# Shaping a Helical Minibinder for a Bacillaceae Enzyme

A tyrosine, with its flat ring and polar tip, sits in a loop beside the strands that make up much of this site. The target is a catechol 2,3-dioxygenase-like lactoylglutathione lyase family enzyme from Bacillaceae, and the binder is a 74-residue helical miniprotein.

Target sequence: MQVSVISVGVHDMDQALSFYSEKLGIEVGSKKYYPEIVELKSSVPIILFAVDRKTEIEYEKDSYVAVGLNVESANDTIKDLKAKGVDLIFEEPVPFPLGMMTAAKDPSGNVVEFLEFNN

Starting binder: SSRAIAQGAIGALERLARSMPSVTKTEDARERVRRFLADSRERILANAATFTIESFLDSLNEFFQLKRRIAAEQ

Predicted structure:
Amino acid sequence: MQVSVISVGVHDMDQALSFYSEKLGIEVGSKKYYPEIVELKSSVPIILFAVDRKTEIEYEKDSYVAVGLNVESANDTIKDLKAKGVDLIFEEPVPFPLGMMTAAKDPSGNVVEFLEFNN
Amino acid sequence: SSRAIAQGAIGALERLARSMPSVTKTEDARERVRRFLADSRERILANAATFTIESFLDSLNEFFQLKRRIAAEQ
């Protein structure tokens, strides 16, 4: 079996597009069924779909799945996302076994991770 | 693969149905959603070998169309 799609529930599609497309720079694919369904272009397609409620995730206490995005620099990502008003979980880079990282919440409370891998 | 996308669509539809209280307010609405999920699962599995991202989006849209119909009747 292989991962072929990642589905993310979002409570407000325009806020989600501001976060994923405008602030993170992820390319929008299909908007055929906007505002209920939007495709984001990635190596594995990310499907945003409308839900009624935000999620409440307590980082490091709750069980959840997070989208992990490759970045060139966790530190530069933090600076950029702070300037854009993104809700950062870590305001300084944190180590993980394969490099440095940070994380944020999208407007619906989903956790997104930003991973700088060692060269 | 097409089959992994098809399984993803089934899971997404089930999650959508549980996350939208407006489509579960009445017994009639709950039964229509239950029937829609059963019919969608059967159709998706029958076409799993050729299932695409566009098929995935179309399947989710069918649920939103059902939601709109139920809301208009209430």

All structures and binding effects described here come from computer prediction, not from experiment. The starting binder is the running best at the outset, although it cannot be placed reliably on the target.

## R15I, L16V and D58E

What happens when binder helix 1 takes R15I and L16V, and helix 3 takes D58E? The mutant scores below the starting design and is set aside. It trades a positive charge for a hydrocarbon, shortens a leucine and lengthens an acid. Neither design settles into a dependable position, so there are no contacts to explain the difference.

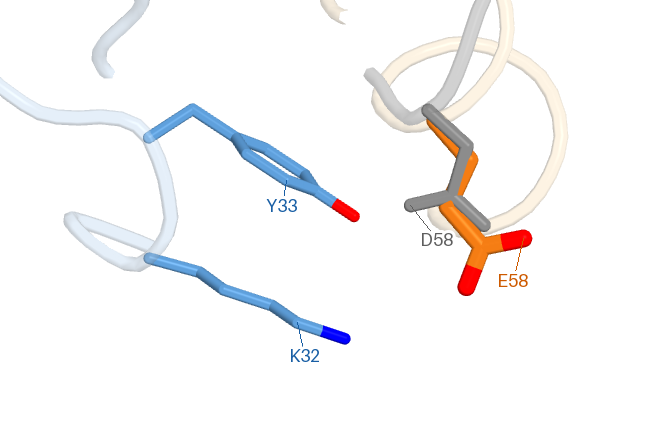
Binder change D58E near target K32 and Y33, with the old side chain in gray, the new one in orange and target residues in blue. Each close-up shows one of several predicted models, with close polar atoms joined by dashes; only those that persist from model to model count as bonds in the text.

## M20N

How does the binder respond to M20N, in the loop after helix 1? Computed binding goes up sharply, and this mutant becomes the running best. With methionine, the binder's placement is uncertain. Asparagine donates a hydrogen bond to the backbone of target A50 and rests against target D52. A short amide can pair with exposed backbone in a way that methionine's greasy chain cannot, which probably helps fix the binder in place.

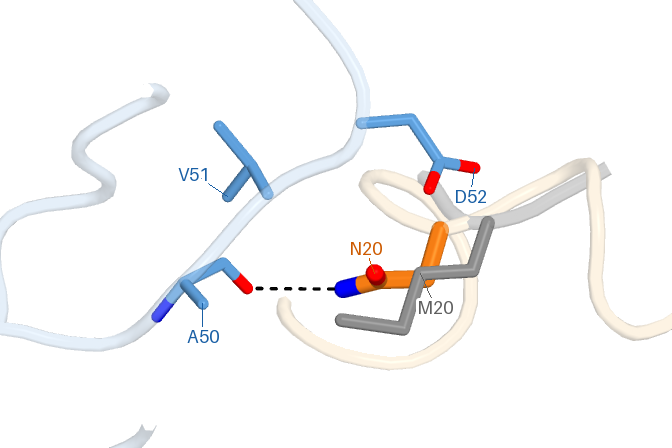
Binder change M20N with target A50, V51 and D52.

## L60V

What does L60V do in helix 3? It brings a large predicted loss, so leucine stays. Binder L60 lies against target I37 and F49, whereas valine reaches only I37. Both side chains are hydrophobic, which suggests that size and shape matter here. Valine is also less comfortable in a helix.

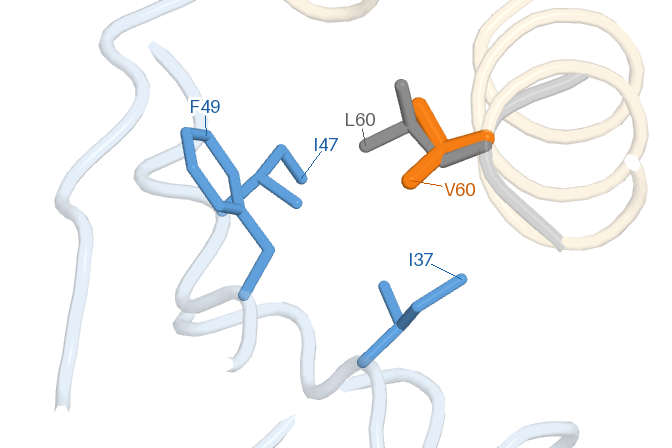
Binder change L60V with target I37, I47 and F49.

## S1T, R15S and K67Y

How do S1T at the N-terminus, R15S in helix 1 and K67Y in helix 3 fare together? The modelled interface deteriorates badly, and the binder no longer has a clear placement. In the running best, binder S1 only grazes target Q2 and S4. Binder R15 hydrogen-bonds to the backbone of target S7 and lies along S7 and F49, while binder K67 forms a salt bridge with target D52.

Serine lacks arginine's reach, and tyrosine lacks lysine's charge. Either could be costly, but this mutant cannot separate them, and none of its changes is kept.

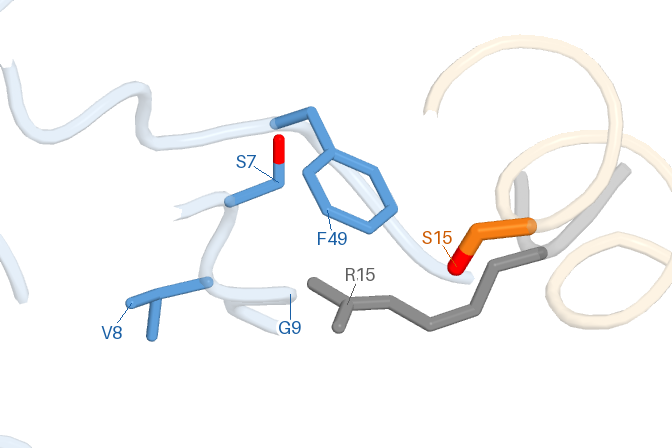
Binder change R15S with target S7, V8, G9 and F49.

## N20I, D58H and F64I

What follows from N20I in the loop, with D58H and F64I in helix 3? The mutant scores far below the running best, cannot be positioned with confidence and is dropped. Isoleucine has no side-chain donor to replace the hydrogen bond from binder N20 to target A50. Histidine removes the charge of binder D58, which forms a salt bridge with target K32 and both touches and hydrogen-bonds to target Y33. Binder F64 gives up a ring that covers target E36, I37 and A50. Any of these could contribute.

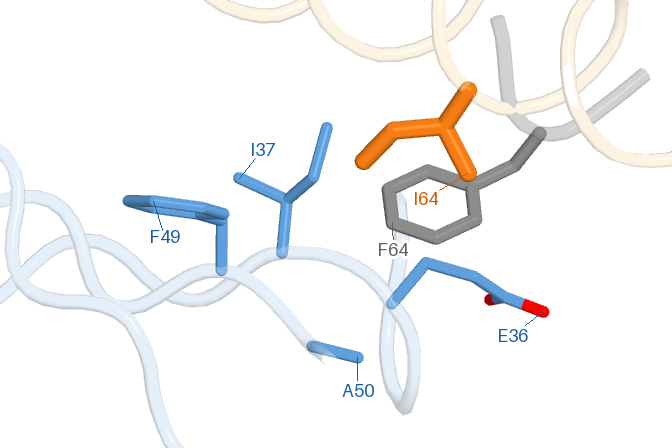
Binder change F64I with target E36, I37, F49 and A50.

## S22N, L60M and N61M

What is the effect of S22N in the loop, combined with L60M and N61M in helix 3? The combination is predicted to weaken binding greatly, and no reliable arrangement remains. In the running best, which stays as it is, binder S22 hydrogen-bonds to target D52 through both backbone and side chain. Binder L60 meets target I37 and F49, and binder N61 leans on target Y33. A bulkier loop residue and flexible methionines may fit these spots poorly, though their separate effects are unknown.

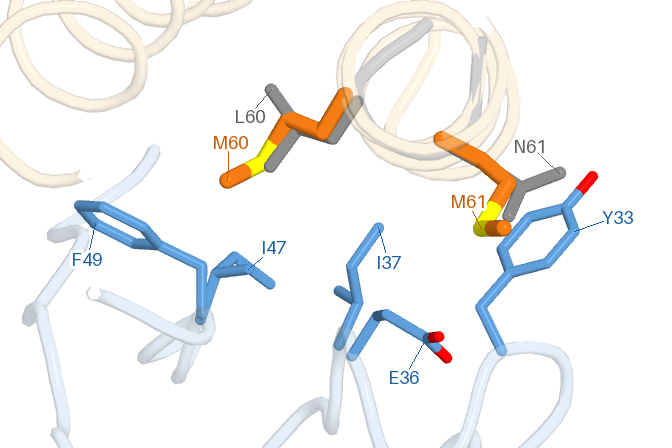
Binder changes L60M and N61M with target Y33, E36, I37, I47 and F49.

## F64Y

What does a hydroxyl on the ring do, as in F64Y in helix 3? Computed binding goes down steeply, so phenylalanine is retained. Tyrosine keeps the contacts with target E36, I37 and A50, and even adds a hydrogen bond to the A50 backbone. Meanwhile binder L60 loses touch with target F49.

These contacts do not readily explain so large a drop. The hydroxyl may shift the helix, or crowd the backbone that binder N20 already uses. An extra hydrogen bond does not guarantee a better design.

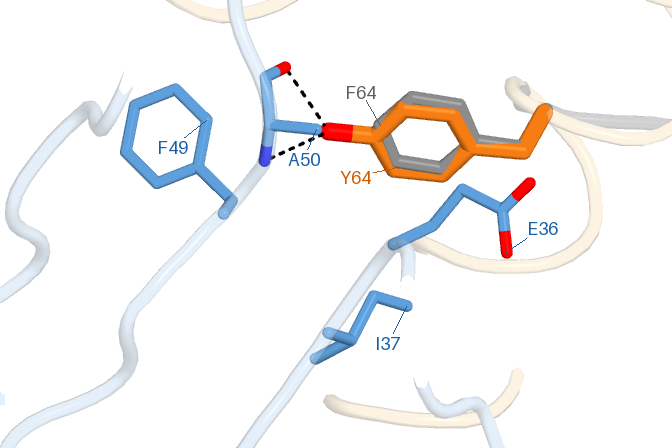
Binder change F64Y with target E36, I37, F49 and A50.

## L60Y

How does helix 3 respond to L60Y? The result is a large predicted loss, and leucine again stays. Where binder L60 nestles against target I37 and F49, tyrosine leaves the whole binder without a settled position. Its rigid, polar-tipped ring is probably too much for the space. Since the smaller valine also fares poorly, this spot appears to need a close match to leucine's shape.

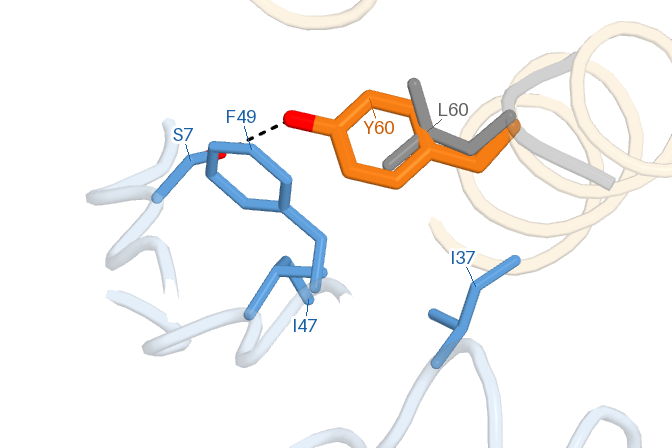
Binder change L60Y with target S7, I37, I47 and F49.

## F56L

What happens when F56L replaces a ring in helix 3 with a branched chain? Computed binding is about the same, and the change is not adopted. Leucine touches target V5 and I47 just as phenylalanine does, so hydrophobic bulk seems sufficient. Elsewhere, the backbone of binder A4 gains a hydrogen bond to target S4, and binder L60 parts from target F49. Losing that last contact is therefore not always costly.

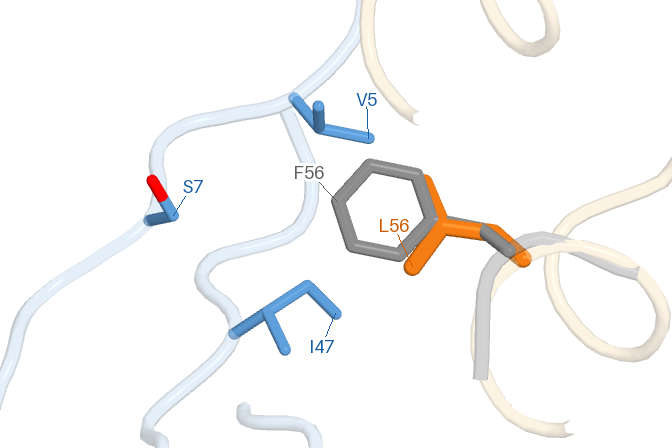
Binder change F56L with target V5, S7 and I47.

## I53S

What comes of I53S, early in helix 3? The modelled interface deteriorates severely, and the mutant is discarded. Binder I53 sits against the nonpolar ring of target P45, but with serine the binder's placement becomes uncertain. A small polar side chain probably cannot supply the hydrophobic cover that steadies this end of the helix.

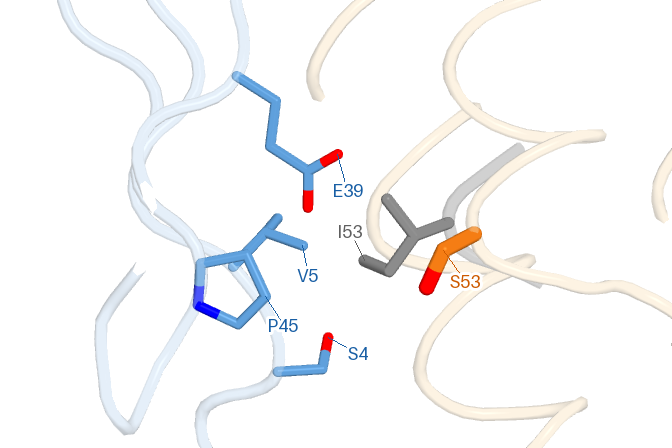
Binder change I53S with target S4, V5, E39 and P45.

## G8S

How does G8S affect helix 1? It gives a predicted gain, and the mutant becomes the running best, carrying N20 and S8 forward. Glycine makes no lasting contact with the target, while serine touches target V5. The added side chain may fill a small gap. Replacing flexible glycine may also steady the helix.

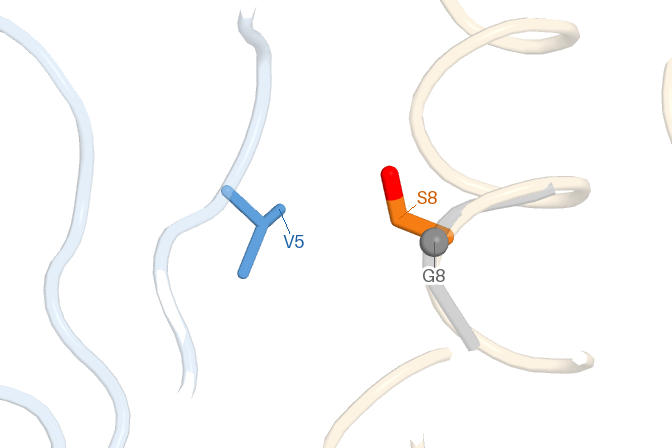
Binder change G8S with target V5.

## L57I

Does the branching change L57I matter in helix 3? The mutant scores about level with the running best, which keeps its place. Binder L57 contacts target Y33 and I47, and isoleucine holds both while also reaching target I37. Binder I53 picks up target V5 as binder S8 loses it. The hydrophobic contacts seem to be redistributed with no net benefit.

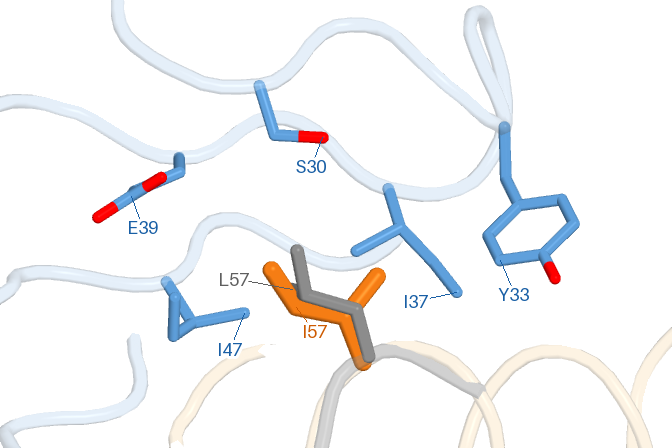
Binder change L57I with target S30, Y33, I37, E39 and I47.

## I5L

What does I5L do near the start of helix 1? Predicted binding is essentially unchanged, so the change is not carried forward from this mutant. Isoleucine touches target V5, and leucine touches both S4 and V5. Binder S8 again loses its contact with V5, which may offset the addition. Either hydrophobic isomer appears to suit this edge of the site.

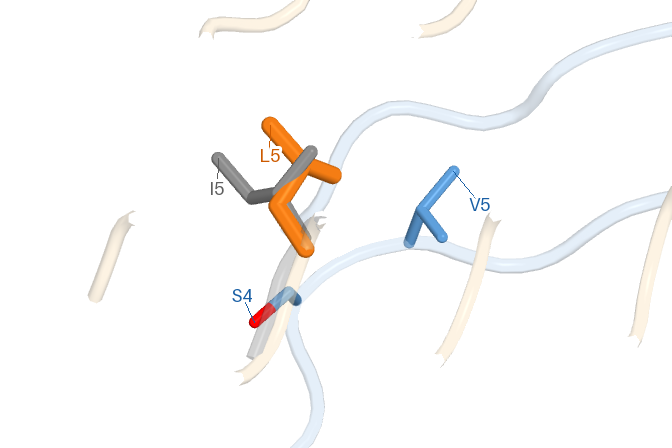
Binder change I5L with target S4 and V5.

## N61D

What happens when N61D turns an amide in helix 3 into an acid? The change is predicted to weaken binding greatly, and asparagine stays. Both side chains rest against target Y33, so the contacts do not account for the result. One possibility is that a negative charge is unwelcome beside the ring, on a surface that also carries the target's acidic E36.

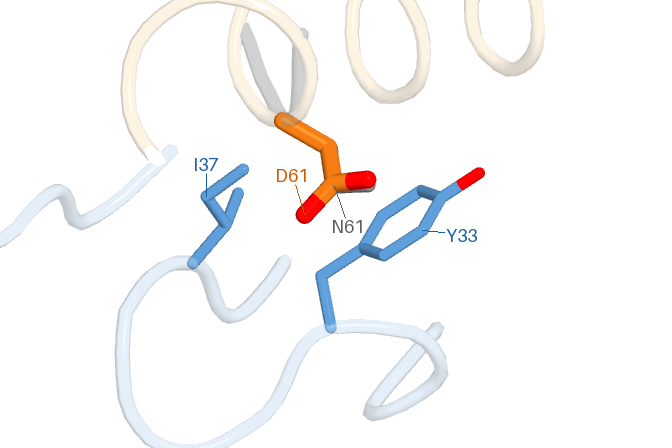
Binder change N61D with target Y33 and I37.

## A4T, F56R and L57Q

How does the binder fare with A4T in helix 1, plus F56R and L57Q in helix 3? The mutant scores far below the running best, has no dependable placement and is dropped. Binder A4 only brushes target S4, but binder F56 covers target V5 and I47, and binder L57 covers target Y33 and I47. Putting charged and polar groups against this largely nonpolar patch is a plausible cause, although no single change is isolated.

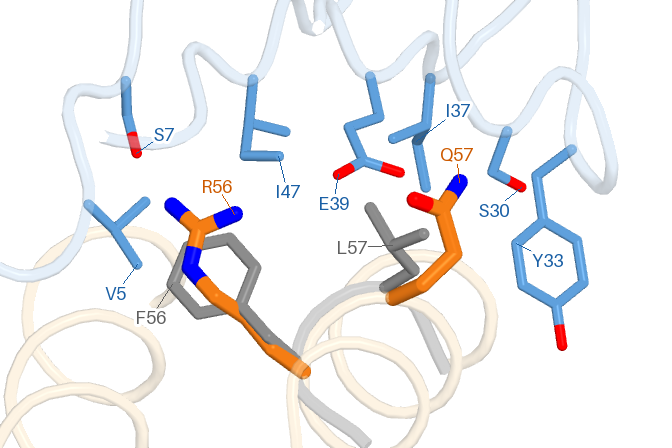
Binder changes L57Q and F56R, with the mutant laid onto the earlier design's pose, alongside target V5, S7, S30, Y33, I37, E39 and I47.

## I5L, I53L and L57I

What results from I5L in helix 1, together with I53L and L57I in helix 3? The modelled interface improves, and the new running best keeps all three changes. Binder L5 adds target S4 to its contact with V5, while binder S8 loses V5. Binder L53 keeps target P45 and extends to E39. Binder I57 touches target Y33 and I47, as leucine does.

I5L and L57I each make little difference alone, which points toward I53L or toward the combination. Because I53L is never tried alone, the credit stays with the set.

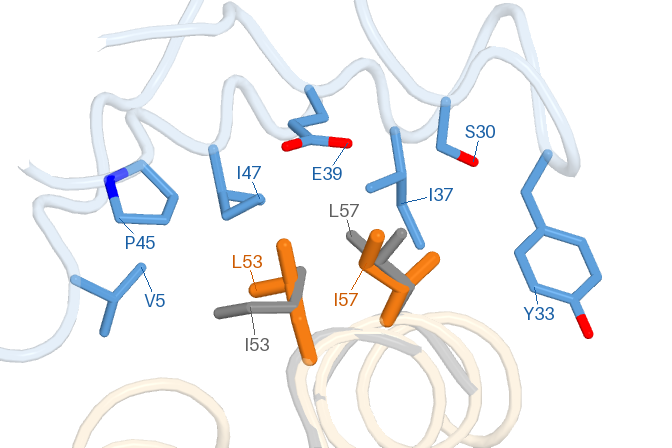
Binder changes L57I and I53L with target V5, S30, Y33, I37, E39, P45 and I47.

## The overall best design

The best design carries I5L, G8S, M20N, I53L and L57I. It scores far above the start, and its interface is predicted with confidence.

Final binder: SSRALAQSAIGALERLARSNPSVTKTEDARERVRRFLADSRERILANAATFTLESFIDSLNEFFQLKRRIAAEQ

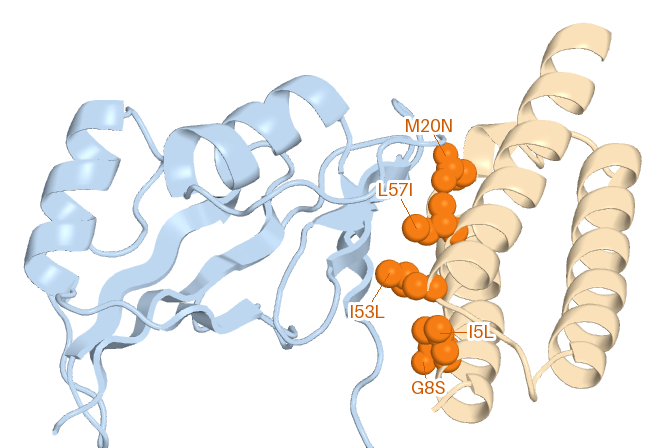
The whole final complex, with the target in pale blue, the binder in pale orange and side chains that differ from the start as orange spheres.

## What this target wants from a binder

The predictions favor a hydrophobic face on binder helix 3, spread over target V5, Y33, I37, P45, I47 and A50. Binder positions 60 and 64 look strict, preferring leucine and phenylalanine. Position 56 accepts phenylalanine or leucine, and positions 53 and 57 work with leucine or isoleucine. In helix 1, binder L5 and L16 add contacts with target V5 and F49, and serine is favored over glycine at position 8.

Polar contacts surround this face. The best supported is binder N20, whose amide meets the backbone of target A50. The final model also has binder S19 and S22 hydrogen-bonding to target D52, and binder R15 to the backbone of target S7. Binder E54 and D58 pair with target K32, binder K67 with target D52, and binder R68 with target E36, though none of these is tested alone.

The predictions argue against valine or tyrosine at binder position 60, tyrosine at 64, serine at 53 and aspartate in place of the neutral N61. Polar replacements at 56 and 57 also look risky, though they are tried only in combination. Overall, the models favor closely fitted hydrophobic side chains, bordered by backbone hydrogen bonds and complementary charges.